# Fitting a helical minibinder to a VapC45 PIN-like domain

The surface this binder covers is mostly helical: a patch of nonpolar side chains, including a tryptophan, with a histidine at one end and charged residues at the other. It belongs to a VapC45 PIN-like domain-containing protein from Flavobacteriaceae.

Target sequence: MIIYFDENMPPHLAKGFRTIQNVENLKRKGKVFEIELLKDKFGYGVKDIEWIAQLKNNNSFIITRDIHLDKRKDEIAAYHEAGIGLFFIRGASKKANLSVWDMLLILSKQWEEIIKIVSTRKTPFSFQVTYSGKPKQMR

Starting binder, 72 residues: GKEEELKKLEKEVKYFKRALLVYKIMFDEMDKDAGGNEELKEELEEQKKEFKKPARKKKKEFEEELKKILKQ

Predicted complex (target, then binder):
Amino acid sequence: MIIYFDENMPPHLAKGFRTIQNVENLKRKGKVFEIELLKDKFGYGVKDIEWIAQLKNNNSFIITRDIHLDKRKDEIAAYHEAGIGLFFIRGASKKANLSVWDMLLILSKQWEEIIKIVSTRKTPFSFQVTYSGKPKQMR
Amino acid sequence: GKEEELKKLEKEVKYFKRALLVYKIMFDEMDKDAGGNEELKEELEEQKKEFKKPARKKKKEFEEELKKILKQ
């Protein structure tokens, strides 16, 4: 199973969570959860439609920020059509800038729930991930 | 009760420790990427100081909460 961090997420933050998940993968029998950055796999400048097609029906998951969703409707629809599971990281307010520290705290608190959803829920899906409470399914 | 409150605090500390570990890994990777560029390293050290402020605040909050629970 591969969980991707997209370009809206800080790349070094993604590498940090990859490191801790690689250690967790050694402790488990069964499923391995690989953490990748979309830019590292597909490179810069690759059109969204090209890499989305490569992920189609491949049980792939993307962690991204909850920003400009009204401008991203076509993108999100393409992700869902491709059978992708989405996690939108959101702060306390839609307008608040989400700091790297905020994203770090949110992901650190919710990591086990994200892994549980990845391992148990049928794609496509979208979840909103905040610091408070469990991730909420958006549809 | 007191035991339930301590368990909740232990979970929050666990999440915070994970955050600190990821934070350390993140800055170690940034430091490697900076290489020998002294201007980038100085900028990175300034960013590290800004991240330490909320971490120290959160640590103090845990210590105060623990004291309150133990006084019950």
């Amino acid at each position: 199973m591969i969980i991707y961090f997209d370009e809206n997420m800080p790349p070094h933050l993604a590498k940090g969570f990859r490191t801790i998940q690689n250690v967790e993968n050694l402790k488990r029998k069964g499923k391995v959860f690989e953490i990748e950055l979309l830019k590292d796999k597909f490179g810069y400048g690759v059109k969204d439609i090209e890499w989305i097609a490569q992920l189609k029906n491949n049980n792939s998951f993307i962690i991204t920020r909850d920003i400009h969703l009204d401008k991203r409707k076509d993108e999100i629809a393409a992700y869902h059509e491709a059978g992708i599971g989405l996690f939108f990281i959101r702060g306390a307010s839609k307008k608040a800038n989400l700091s790297v520290w905020d994203m770090l705290l949110i992901l650190s608190k919710q990591w086990e729930e994200i892994i549980k959803i990845v391992s148990t829920r049928k794609t496509p899906f979208s979840f909103q991930v905040t610091y408070s409470g469990k991730p909420k399914q958006m549809r | 009760g007191k035991e339930e409150e301590l368990k909740k605090l232990e979970k929050e500390v666990k999440y915070f420790k994970r955050a600190l570990l990821v934070y350390k890994i993140m800055f170690d990777e940034m430091d490697k990427d900076a290489g020998g560029n002294e201007e980038l390293k100085e900028e990175l050290e300034e960013q590290k100081k800004e991240f330490k402020k909320p971490a120290r605040k959160k640590k103090k909050e845990f210590e105060e909460e623990l004291k309150k629970i133990l006084k019950q």

The binder's first helix makes most of the contacts, while its second reaches target Val100 and Trp101. Each design is built on, and compared with, the best one so far, called the template. All structures and outcomes here are computed predictions, and none has been measured.

## Along the first helix

The first design combines Glu29Tyr and Ala55Glu, and predicted binding is sharply reduced. Tyr29 rests against target His12 and Lys15, which the glutamate only grazed, and Glu55, on the second helix, settles onto target Trp101. Meanwhile, binder Phe16 leaves that tryptophan and binder Glu12 loses its salt bridge to target Lys109. The new contacts may come at the expense of better ones.

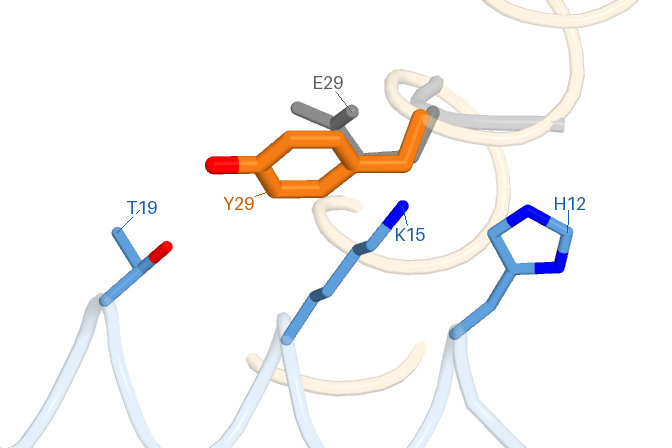
Glu29Tyr, with the old side chain in gray, the new one in orange, and target His12, Lys15 and Thr19 in blue. The close-ups each come from a single predicted structure, whose polar contacts are dashed; the text goes by what most predictions agree on, which may be fewer bonds.

With Ala19Ile and Ile25Phe, the modelled interaction gets much weaker. Ile19 reaches target Leu105 but lacks the alanine's backbone hydrogen bond to target Ser108. Phe25 keeps target Thr19 and Ile20 while losing Gly16, perhaps because a flat ring fits less snugly over that glycine. Either edit could be responsible.

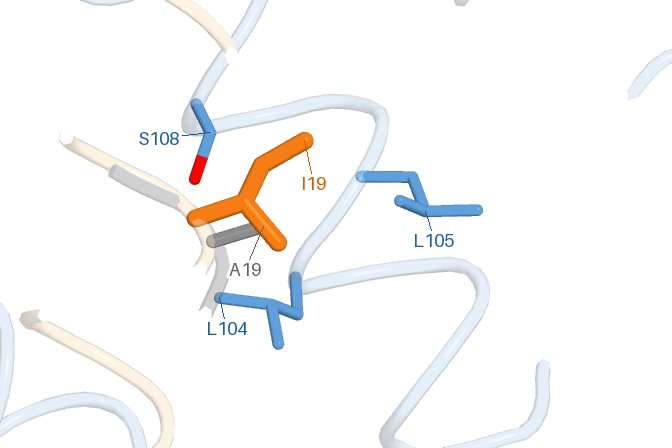
Ala19Ile beside target Leu104, Leu105 and Ser108.

Tyr15Ala with Val22Trp is predicted to be very damaging. Ala15 still touches target Lys109. Trp22 retains the valine's target partners, Gly16, Phe17, Ile20 and Leu104, and adds Leu107 and a hydrogen bond to the Leu13 backbone. These richer contacts do not explain the loss, though so large a ring may strain the fit.

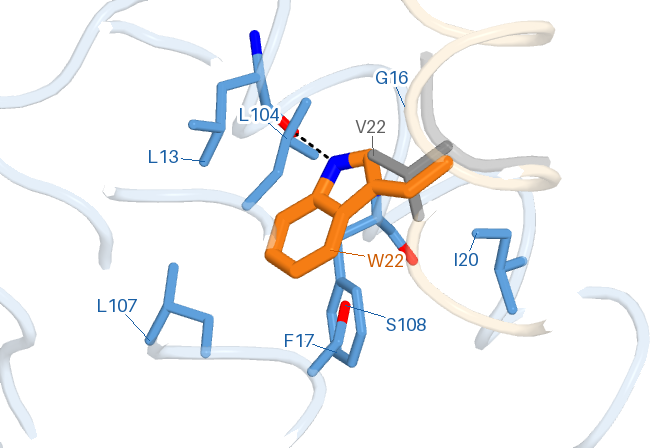
Val22Trp among target Leu13, Gly16, Phe17, Ile20, Leu104 and Leu107.

Ala19Lys and Met26Tyr bring a large predicted loss. The binder cannot be placed reliably, so its new contacts are unknown. Ala19 originally sits against target Leu104, and Met26 against target His12, Leu13 and Val100. Burying a charge at the first site or a rigid ring at the second could be costly.

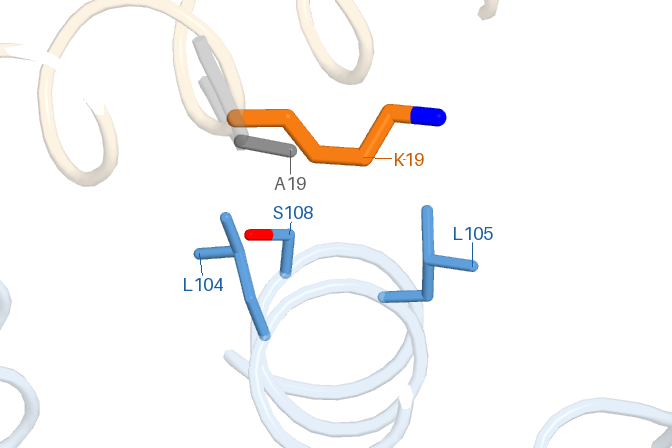
Ala19Lys with target Leu104, Leu105 and Ser108.

Pairing Met26Thr with Ala55Thr greatly reduces predicted binding. Thr26 hydrogen-bonds to the backbone of target His12 but no longer reaches Leu13 or Val100, while Thr55 only brushes target Asp102. Binder Glu12 also loses its polar links. A short polar side chain may be a poor replacement for methionine's long, nonpolar one.

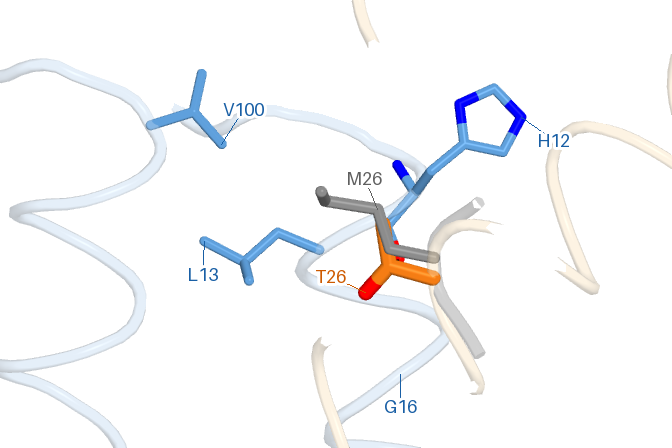
Met26Thr near target His12, Leu13, Gly16 and Val100.

The design carrying Tyr15Leu and Met30Asn has a far weaker modelled interaction. Leu15 stays against target Lys109, and Asn30 adds a hydrogen bond to the methionine's old partner, target His12. The cost may lie elsewhere: binder Lys14 loses its salt bridge to target Glu112, and binder Ala19 its hydrogen bond to target Ser108.

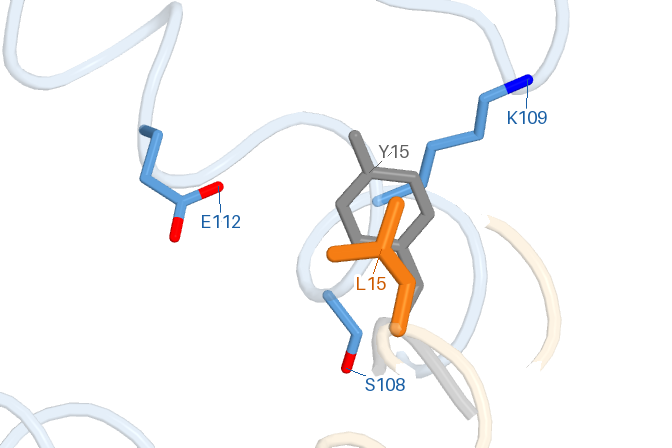
Tyr15Leu alongside target Ser108, Lys109 and Glu112.

Phe16Trp plus Val22Ala gives a predicted loss. Despite its size, Trp16 makes less contact with target Trp101 than the phenylalanine did. Ala22 holds on to target Phe17 alone, giving up Gly16, Ile20 and Leu104, which probably leaves the nonpolar center underfilled.

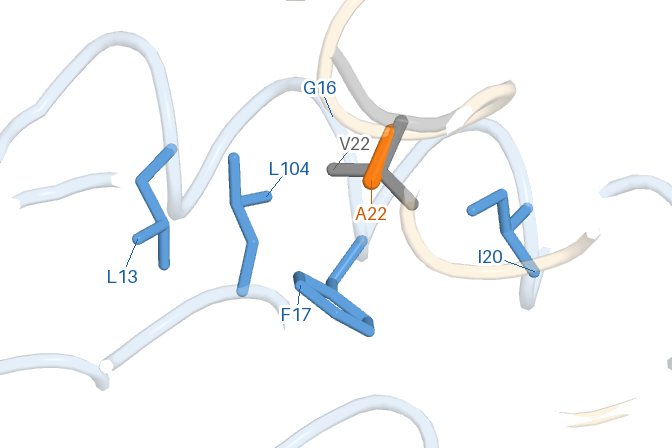
Val22Ala amid target Leu13, Gly16, Phe17, Ile20 and Leu104.

Glu12Leu and Ala19Trp are predicted to be tolerated, with little net change, so the template stays. Leu12 drops the glutamate's links to target Lys109 and Tyr131. Trp19 trades the hydrogen bond to target Ser108 for packing across Trp101, Leu104 and Leu105. Position 19 can evidently accommodate bulk, and the extra nonpolar contact may offset the polar losses.

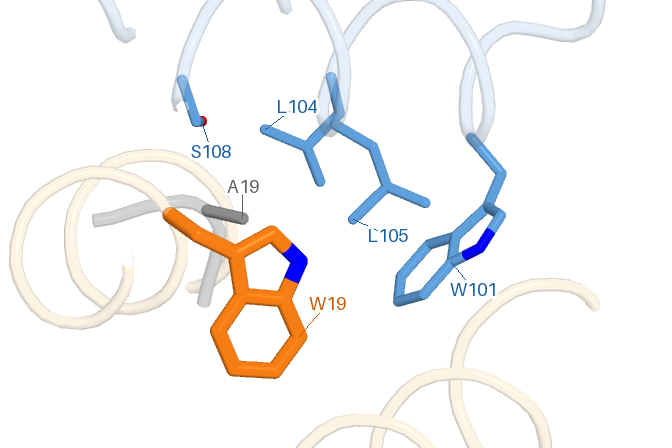
Ala19Trp with target Trp101, Leu104, Leu105 and Ser108.

## The flanks and the second helix

With Tyr15Gly and Pro54Asn, predicted binding is greatly improved, and this design becomes the template. Where the tyrosine leaned on target Lys109, Gly15 only skims the surface. Asn54 keeps the proline's contact with target Trp101. Binder Arg18 now reaches target Trp111 and binder Phe51 reaches target Leu104, although polar links to target Lys109 and the Ser108 backbone are lost. Removing a bulky ring or a helix-distorting proline may let the binder seat better, but the two effects cannot be separated.

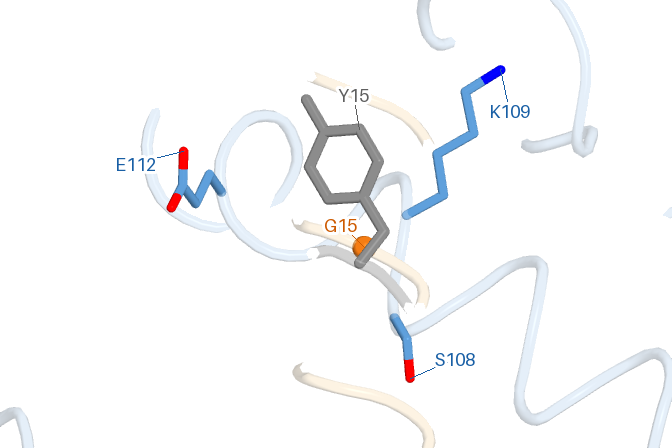
Tyr15Gly next to target Ser108, Lys109 and Glu112.

Lys14Ala with Leu21Ile leaves predicted binding essentially unchanged, and neither edit is kept. Ala14 cannot form the lysine's salt bridge to target Glu112, suggesting that this pairing is dispensable. Ile21 covers target Ile20 much as leucine does.

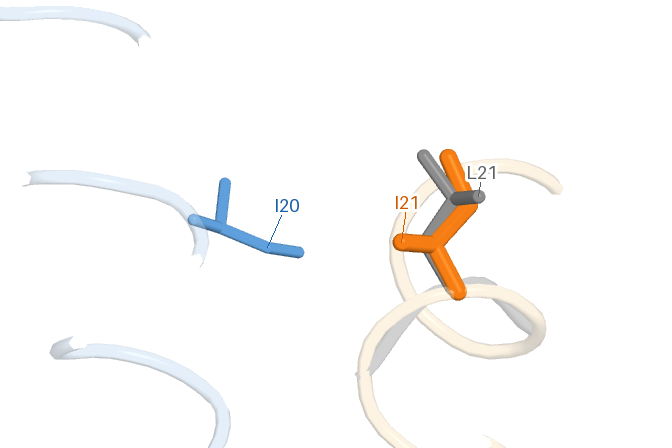
Leu21Ile beside target Ile20.

Combining Leu21Ile with Ala55Leu is also predicted to be neutral, and the template stands. Ile21 again meets target Ile20, and Leu55 turns the alanine's glancing contact with target Trp101 into a fuller one. Binder Ile25 slips off target Ile20, so the changes in packing may cancel.

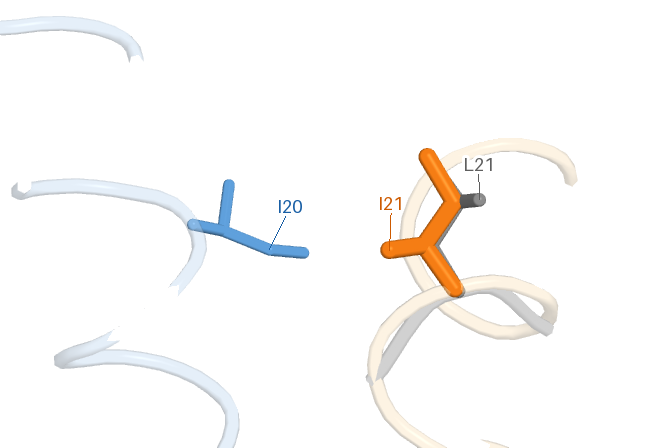
Leu21Ile and the neighboring target Ile20.

The modelled interaction gets weaker with Lys14Arg and Phe51Ile. Arg14 preserves the salt bridge to target Glu112. Phe51, however, spans target Val100, Trp101 and Leu104, whereas isoleucine reaches only Trp101. Binder Met26 and Asn54 also lose their hold on this patch, making the missing ring the likelier cause.

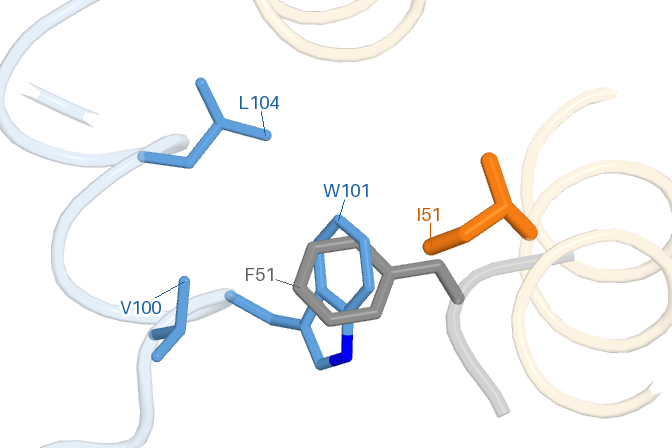
Phe51Ile facing target Val100, Trp101 and Leu104.

Leu21Tyr together with Asn54Val is predicted to be damaging. Tyr21 still lies on target Ile20, but Val54 loses the asparagine's contact with target Trp101. Target Val100 also parts from binder Met26 and Phe51, which suggests a loosening beyond the edited sites.

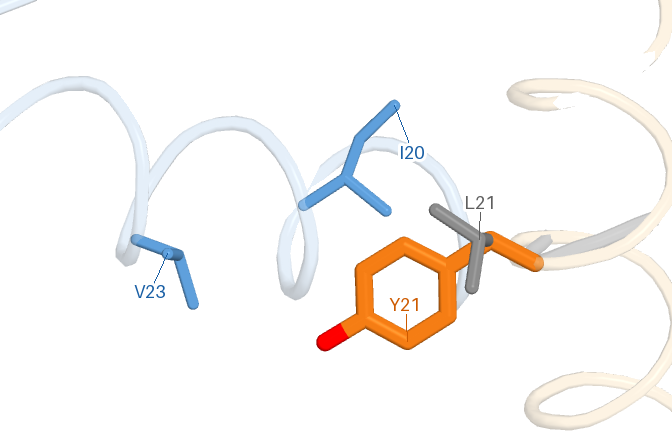
Leu21Tyr near target Ile20 and Val23.

Predicted binding is reduced by Gly15Gln and Asp33Thr. Gln15 engages target Lys109 more fully than glycine and hydrogen-bonds to its backbone, but binder Glu12 and Lys14 lose their polar partners. At the other end of the interface, Thr33 gives up the aspartate's hydrogen bond to target His12. Either end could account for the result.

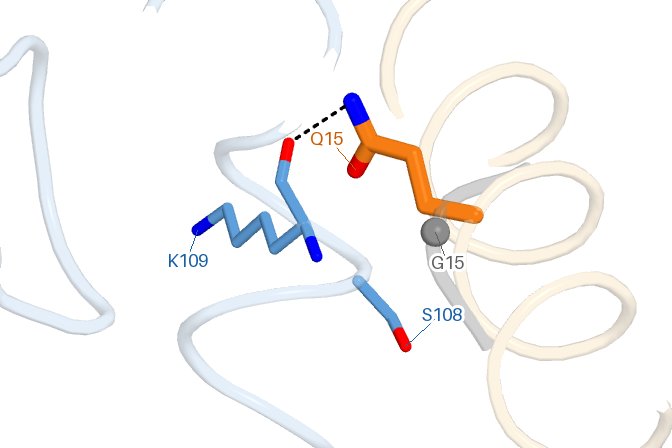
Gly15Gln beside target Ser108 and Lys109.

A design with Ala19Ser and Asn54Phe shows a predicted loss. Ser19 reproduces the alanine's contacts with target Leu104 and Ser108. Phe54 lands on target Leu105 instead of Trp101, and binder Phe51 comes away from target Val100 and Leu104. This points, tentatively, to a displaced second helix.

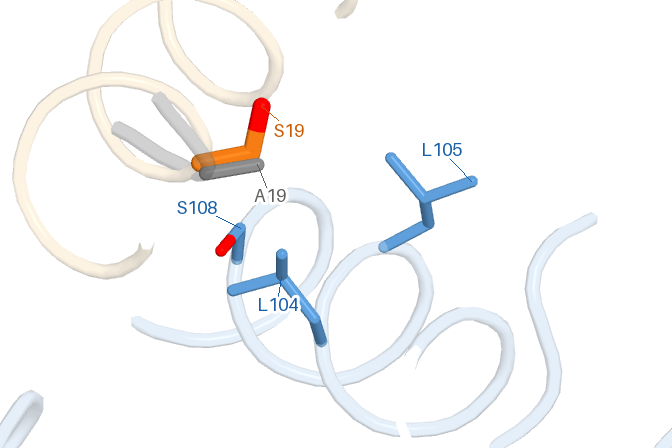
Ala19Ser with target Leu104, Leu105 and Ser108.

## The charged end of the site

Glu12Asp and Lys17Leu are predicted to be advantageous, and both enter the template. The shorter Asp12 forms a salt bridge with target Lys109, replacing the glutamate's hydrogen bond to target Tyr131. Position 17 has no lasting target contact before or after, so any effect there is probably indirect. Binder Tyr23 now packs against target Trp101 and Leu104, which may contribute, while binder Lys14 loses its salt bridge.

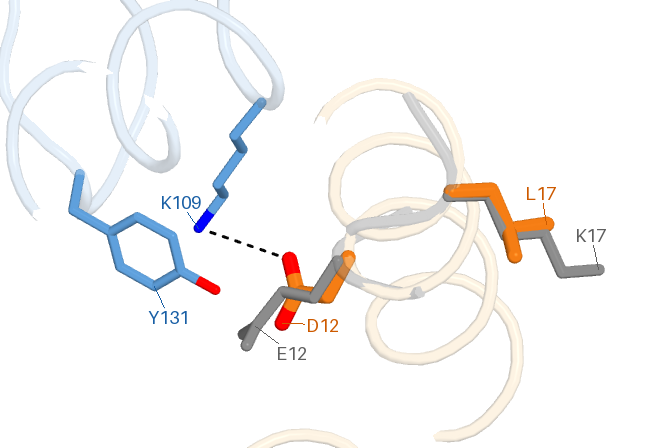
Glu12Asp and Lys17Leu, shown with target Lys109 and Tyr131.

Arg18Thr with Met30Gln weakens the modelled interaction. Arg18 forms salt bridges with target Glu24 and Glu112 and lies along Ser108 and Trp111, of which threonine keeps only Ser108. Gln30 still touches target His12, as methionine did. Losing the arginine's reach and charge is the more plausible explanation.

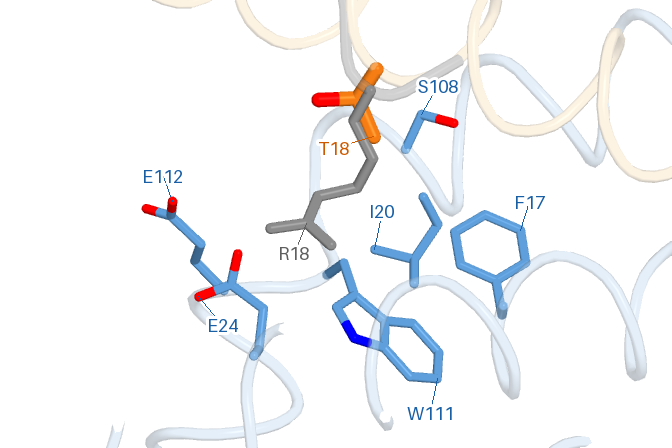
Arg18Thr among target Phe17, Ile20, Glu24, Ser108, Trp111 and Glu112.

## The interface as a whole

The best design carries Glu12Asp, Tyr15Gly, Lys17Leu and Pro54Asn. Its interface is modelled with confidence, and its predicted binding is much improved over the start.

Best sequence: GKEEELKKLEKDVKGFLRALLVYKIMFDEMDKDAGGNEELKEELEEQKKEFKKNARKKKKEFEEELKKILKQ

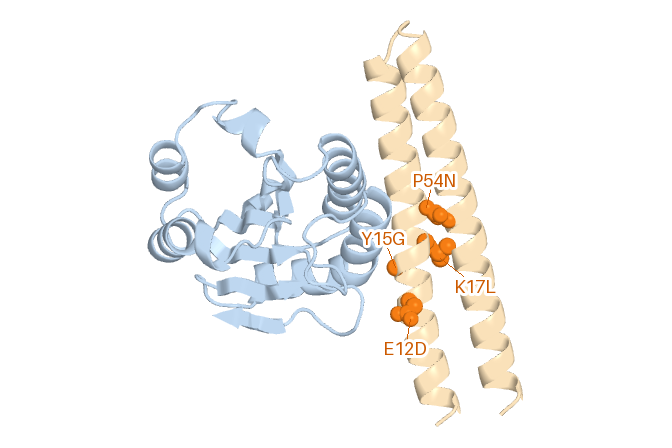
The whole complex, with the target in pale blue, the binder in pale orange and side chains that differ from the start as orange spheres.

The predictions favor a nonpolar core with polar contacts at both ends, although paired edits make each position's role an inference. On the binder's first helix, that means a medium-sized Val22 over target Gly16 and Phe17, aliphatic residues at 21 and 25 against target Ile20, and a long, flexible Met26 reaching target Leu13 and Val100. Aromatic binder residues at 23 and 51 cover target Trp101 and Leu104. At the ends, binder Arg18 pairs with target Glu24 and Glu112, binder Asp12 with target Lys109, and binder Asp33 with target His12.

The largest predicted gain comes from Gly15 and Asn54 together in the binder. Its Lys14 appears dispensable, and position 19 accommodates alanine or, alongside Leu12, tryptophan. The predictions argue against designs that put isoleucine or lysine at 19, greatly enlarge or shrink Val22, shorten Arg18 or Met26, remove the ring at 51, or place valine or phenylalanine at 54. Above all, they favor keeping both helices seated on the nonpolar patch over adding a contact at any single site.